# Nanobody variants against a MerR family regulator

The target is a MerR family transcriptional regulator from Actinomycetes.

Target sequence, possibly a single domain of the protein: MSPSDVDPTQGVYGISVAADLVGMDPQSLRLYERRGLLEPARSDGGTRRYSSDDLARLERIGHLLAAGLNLAGIAKVLQLETENARLRAELELAQAPDAAPTPRPTRRRRTD

Starting nanobody, numbered sequentially rather than by an antibody scheme: EVQLVESGGGLVQAGGSLRLFCAASGFAVSKKVMSWLRQAPGKRREWVALILLIGGTFYADSVKDRFTISRDNAKNTVSLQMNSLKPEDTAIYFCARTRLGVNVRDEDSVEYWGQGTQVTVSS

Structure prediction before any mutation:
Amino acid sequence: MSPSDVDPTQGVYGISVAADLVGMDPQSLRLYERRGLLEPARSDGGTRRYSSDDLARLERIGHLLAAGLNLAGIAKVLQLETENARLRAELELAQAPDAAPTPRPTRRRRTD
Amino acid sequence: EVQLVESGGGLVQAGGSLRLFCAASGFAVSKKVMSWLRQAPGKRREWVALILLIGGTFYADSVKDRFTISRDNAKNTVSLQMNSLKPEDTAIYFCARTRLGVNVRDEDSVEYWGQGTQVTVSS
Repeated sequence: MSPSDVDPTQGVYGISVAADLVGMDPQSLRLYERRGLLEPARSDGGTRRYSSDDLARLERIGHLLAAGLNLAGIAKVLQLETENARLRAELELAQAPDAAPTPRPTRRRRTD
Repeated sequence: EVQLVESGGGLVQAGGSLRLFCAASGFAVSKKVMSWLRQAPGKRREWVALILLIGGTFYADSVKDRFTISRDNAKNTVSLQMNSLKPEDTAIYFCARTRLGVNVRDEDSVEYWGQGTQVTVSS
């Protein structure tokens, strides 16, 4: 564990605390996991541990619930948002002069 | 002790505006999901608006673009600005503290209710 709480992927929070931090009931967090909306880490004793990234995802789920989506719709939105982010990152790499190296050496690397 | 006290209701002409306030005690409004619900004569209580912990706001279709929910963390209050009021908006308005679940727009998710404040919109 990092000596600080800045590691966004490390599971720190138990279910009751995570639920309180995002304004949800704990049974809903279990349901969201069963529906594949998030995948919290487990401690050695099998207890769910939620990371800062999990809290952000729960906050996003909360926004989509409040907007009127059911869980199936939320799953699809989250999937599309992940794919959109991936495609945008790939586009930025393909358009950046230094970010899209070819399989062959570039001008700054000479083979002769 | 958790308490929610609404104020700002009254009689207003159609097309007019009112601002409702909800004073909270016993908890910080910044730490909870807060909502407004209303009950028109002879109807079931219905959800109107909510504000999430991090500031996202959501509205029933019937009030969208006319009502604005906000909170003042320093005064520990939640407010509902109601513009372009219609006779159909006549109701007792309730401030509520809620917990999100599968049915987030359901009064069953309400933890605590205020006493309500009457809003009457005349034609």

The structures and effects on binding described here all come from a structure prediction model, so they are presumably sensible guesses, but none has been measured.

## CDR2 at positions 53 and 58

The first mutant carries Leu53Ile in CDR2, where the leucine rests against the target's Val22. The swap is computed to be unfavorable, so the starting design remains the parent, the best design so far. The model cannot place the mutant on the target with confidence, leaving no contacts to explain why moving one methyl group matters here.

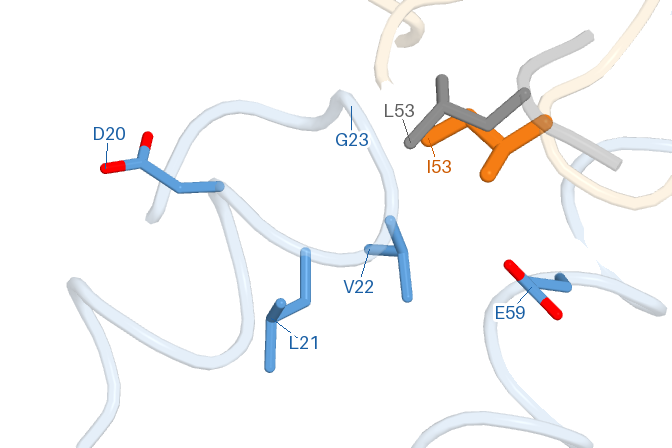
Leu53Ile, with the old side chain in gray, the new one in orange, and target residues including Val22 and Gly23 in blue. Dashes in these pictures mark polar contacts in a single prediction; a bond that most other predictions lack is treated as absent in the text.

Phe58Val replaces a ring that lies across His63, Ala66 and Ala67 on a target helix. This too is computed to be unfavorable, and no reliable pose emerges. Valine is probably too short to cover the same stretch of helix.

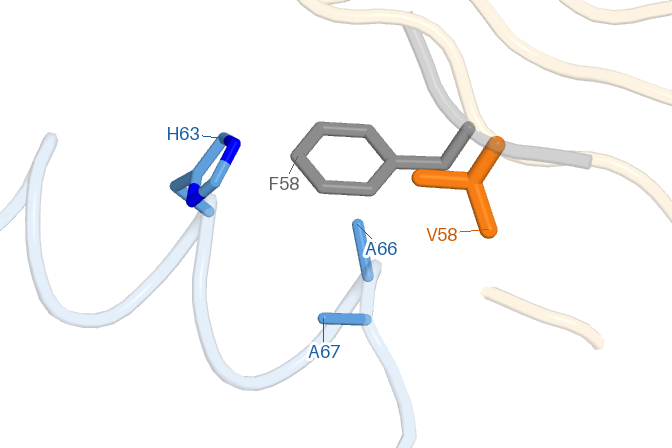
Phe58Val beside the target's His63, Ala66 and Ala67.

Phe58Tyr adds a hydroxyl to that ring, facing the same three residues. It is computed to be favorable, and the mutant becomes the parent. Tyr58 keeps the packing against both alanines and forms a hydrogen bond to the target's His63, which is the likely gain. Elsewhere, the binder's Leu53 picks up the target's Gly23, and its Arg105 settles against the target's Ala67 and Gly68. The salt bridge from binder Arg99 to target Asp20 disappears, so it seems dispensable.

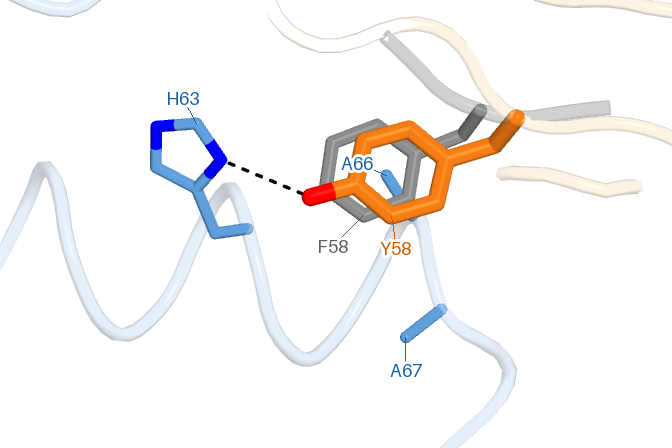
Phe58Tyr with His63, Ala66 and Ala67 of the target.

Tyr58Leu puts a branched aliphatic group in place of the ring that covers the alanines and bonds to the histidine. The computed effect is strongly unfavorable, with no dependable docking. Hydrophobicity alone is apparently not enough, since leucine offers neither a flat face nor a polar tip.

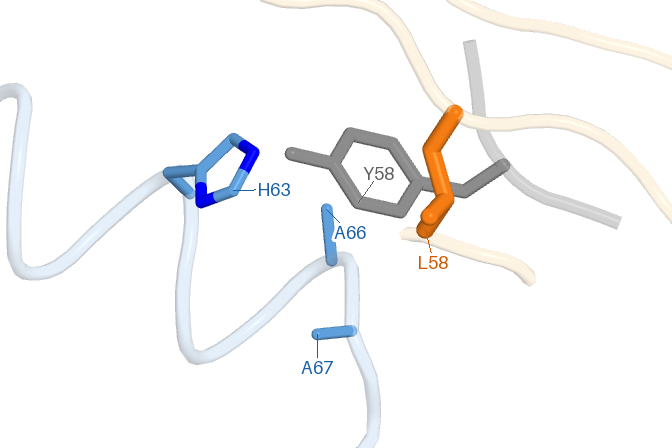
Tyr58Leu near target residues His63, Ala66 and Ala67.

## The edge of CDR3 and the CDR2 surface

In CDR3, Asn103Ser shortens a residue that has no consistent contact with the target. The swap is computed to be neutral, and the parent keeps its asparagine. Serine only grazes the target's Leu65, suggesting that this side chain contributes little.

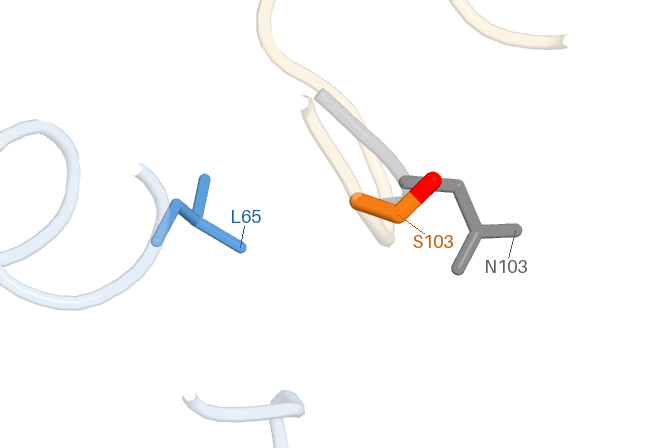
Asn103Ser next to the target's Leu65.

Back in CDR2, Leu50Phe enlarges a side chain that sits against the target's Ala66. This is computed to be strongly unfavorable. The model finds no convincing complex, perhaps because a phenyl ring needs more room than the helix leaves here.

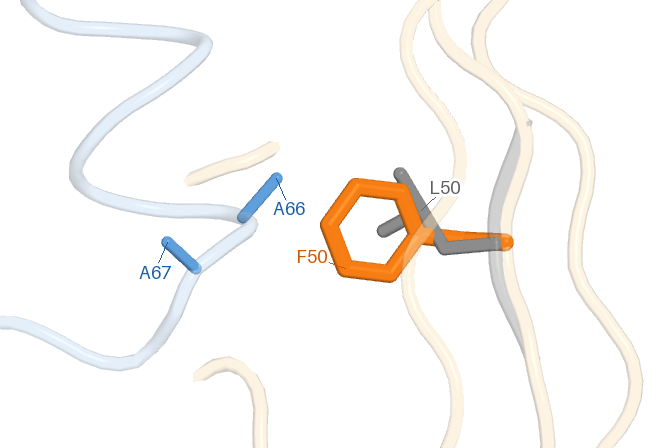
Leu50Phe laid onto the parent's pose, with the target's Ala66 and Ala67.

Tyr58Thr keeps a hydroxyl but removes the ring that spans the target's His63, Ala66 and Ala67. Threonine is computed to be highly unfavorable, and the binder's placement becomes uncertain. A hydroxyl so near the backbone probably cannot reach the histidine, and little remains to cover the alanines.

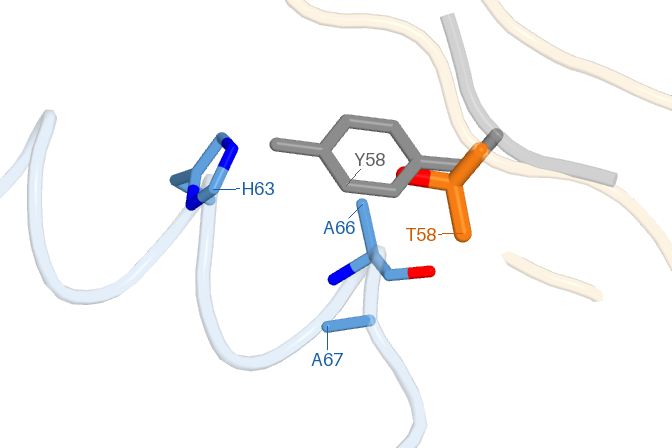
Tyr58Thr alongside the target's His63, Ala66 and Ala67.

Leu52Ile reshapes a side chain lying against the target's His63 and Ala66. Although the size is unchanged, the swap is computed to be strongly unfavorable and yields no trustworthy pose. Branching next to the backbone may spoil a close fit against the helix.

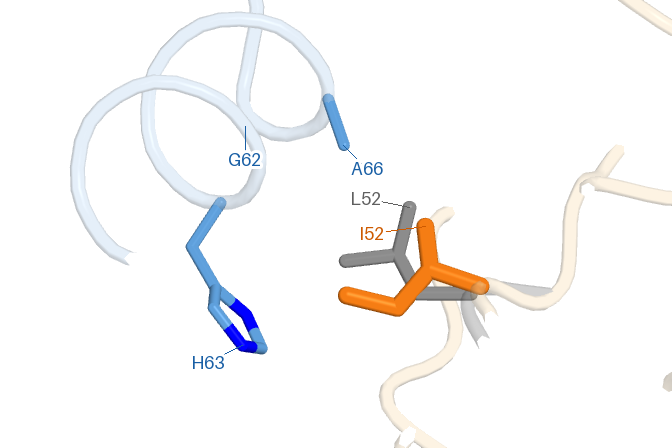
Leu52Ile superimposed on the parent's pose, with the target's Gly62, His63 and Ala66.

Leu53Tyr introduces a large aromatic group where the parent's leucine touches the target's Gly23. The result is computed to be unfavorable. Without a confident complex the reason is unclear, though the ring may be hard to accommodate so near the target's backbone.

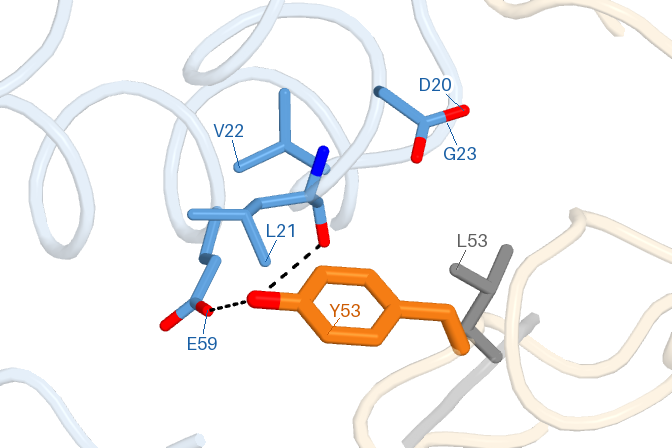
Leu53Tyr with the target's Asp20 through Gly23 and Glu59.

Tyr58Asn offers a small amide in place of the tyrosine's hydrogen bond to target His63 and its packing on Ala66 and Ala67. It is computed to be unfavorable. The mutant still docks, but Asn58 touches only Ala66, and the backbone of binder Gly101 loses its hydrogen bond to target Tyr32. Reduced coverage of the helix probably accounts for the drop, although the contacts do not explain why asparagine costs less than leucine or threonine.

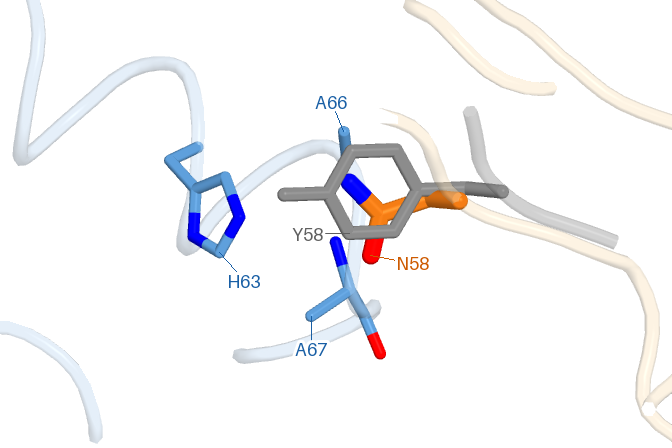
Tyr58Asn and the target's His63, Ala66 and Ala67.

Gly55Ile adds a bulky side chain to a residue that just brushes the target's His63. The computation finds this unfavorable and gives no settled binding mode. Glycine may allow a backbone turn in CDR2 that isoleucine resists.

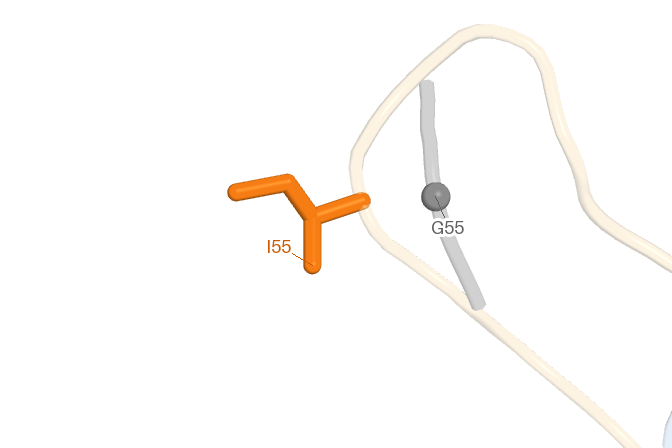
Gly55Ile, with no target residue near enough to be drawn.

## Around the target's Val22 to Asp25 segment

Leu53Ile is now made in the Tyr58 parent, where the leucine contacts the target's Gly23. Here it is computed to be favorable, and the Leu53Ile/Phe58Tyr mutant becomes the parent. Ile53 leans on the target's Val22, while binder Val102 and Arg105 lose their packing against target Leu71 and Ala67, respectively. These contacts do not readily explain the gain. The only difference from the first mutant is Tyr58, which may seat CDR2 in a way that suits isoleucine. A swap's value can depend on the sequence around it.

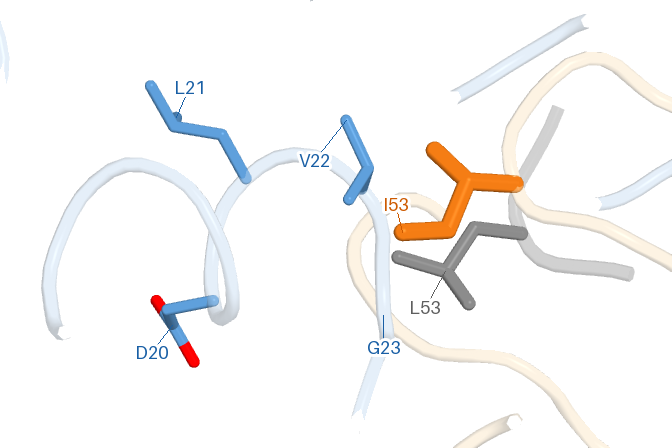
Leu53Ile beside the target's Asp20, Leu21, Val22 and Gly23.

Leu100Ile alters a CDR3 residue that forms backbone hydrogen bonds with the main chain of the target's Gly23 and Asp25, and nestles against target Met24 and Gly62. The swap is computed to be favorable and is carried forward in the new parent. Ile100 preserves all these contacts, and binder Arg105 gains packing against target Ala66. Isoleucine favors an extended backbone and may steady the pairing with the target loop, though the contacts alone cannot show this.

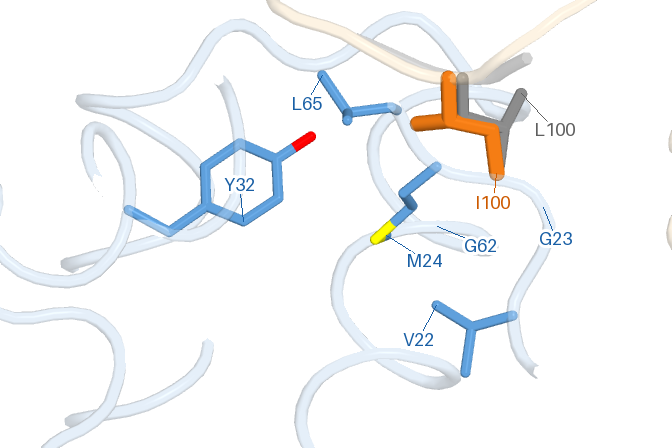
Leu100Ile among target residues including Gly23, Met24, Tyr32 and Gly62.

In CDR1, Val33Gln places a longer, polar side chain where valine makes only glancing contact with the target's Gly23. Glutamine is computed to be strongly unfavorable, and the model no longer docks the binder reliably. The amide may lack either room or a hydrogen bonding partner.

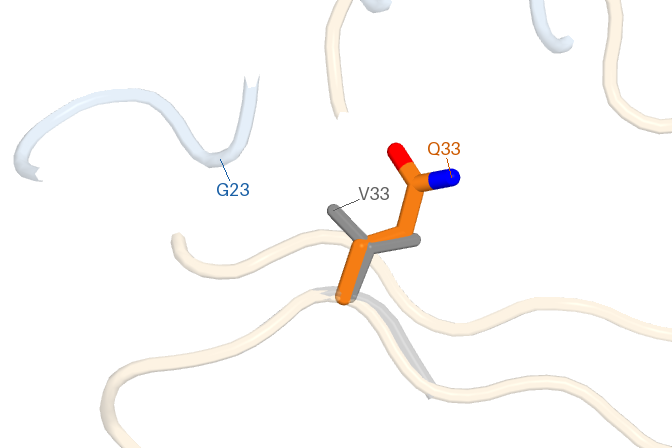
Val33Gln laid onto the parent's pose near the target's Gly23.

Val33Leu lengthens the same side chain beside target Gly23 while keeping it hydrophobic. Again the computed effect is strongly unfavorable, without a credible pose. Since polar and nonpolar replacements both suffer, size or shape is the likelier constraint.

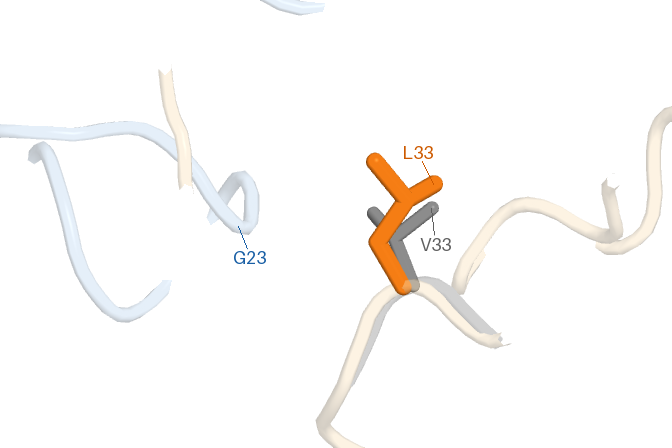
Val33Leu overlaid on the parent's pose, with Gly23 of the target.

Ile53Tyr exchanges the isoleucine resting on target Val22 for a phenol ring. It is computed to be unfavorable, and the parent stands. Tyr53 makes a hydrogen bond to the backbone of Val22 and packs against both Val22 and Gly23, but the rest of the interface shifts. Binder Ile100 trades its backbone bonds with target Gly23 and Asp25 for one to Ser28, binder Tyr58 loses its packing on target His63, and binder Glu111 approaches the like charge of Asp25. The ring seems to gain its local contacts at the expense of more valuable ones elsewhere.

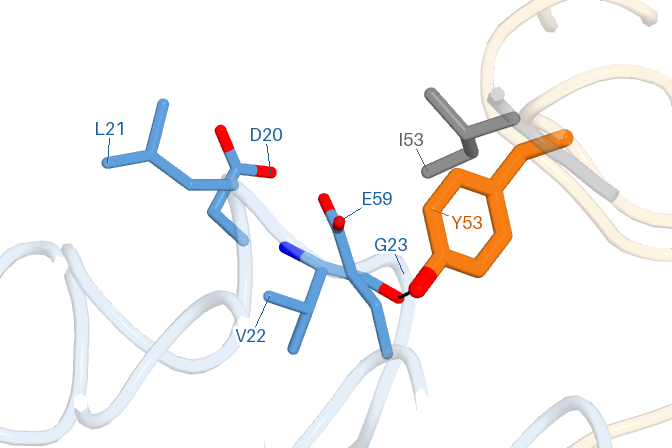
Ile53Tyr with the target's Asp20 through Gly23 and Glu59.

## The whole interface

The best design overall is Leu53Ile/Phe58Tyr/Leu100Ile, which is computed to be far more favorable than the start.

Its sequence: EVQLVESGGGLVQAGGSLRLFCAASGFAVSKKVMSWLRQAPGKRREWVALILIIGGTYYADSVKDRFTISRDNAKNTVSLQMNSLKPEDTAIYFCARTRIGVNVRDEDSVEYWGQGTQVTVSS

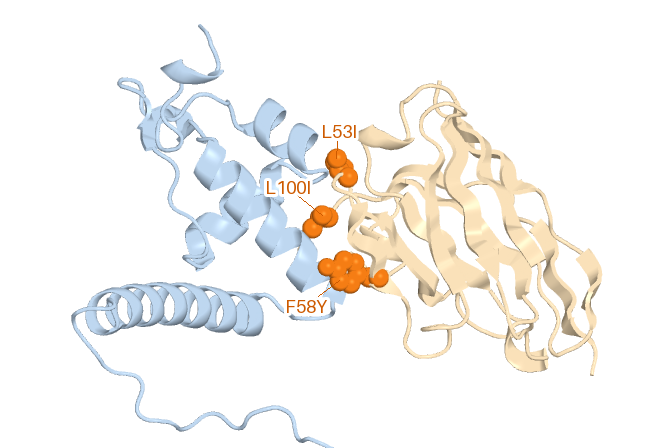
The final complex, with the target in pale blue, the binder in pale orange and the side chains changed by Leu53Ile/Phe58Tyr/Leu100Ile as orange spheres.

The predictions favor a binder that holds two neighboring surfaces of this target. On the helix bearing His63, Ala66 and Ala67, they favor a tyrosine at binder position 58, whose ring covers the alanines while it hydrogen bonds to the histidine, with leucines at 50 and 52 alongside. The binder's Ile54, Val104 and Arg105 also contact this helix, the arginine by hydrogen bonding to its backbone, though none of these was varied.

Along the target's Val22 to Asp25, the predictions favor branched aliphatic side chains and intact backbone pairing. That means isoleucine at binder position 100 and, once Tyr58 is present, at 53. They also favor keeping the binder's small Val33 and Gly55, however lightly these touch. They argue against longer side chains at 33, aromatic rings at 50 or 53, isoleucine at 52 or 55, and loss of the ring at 58.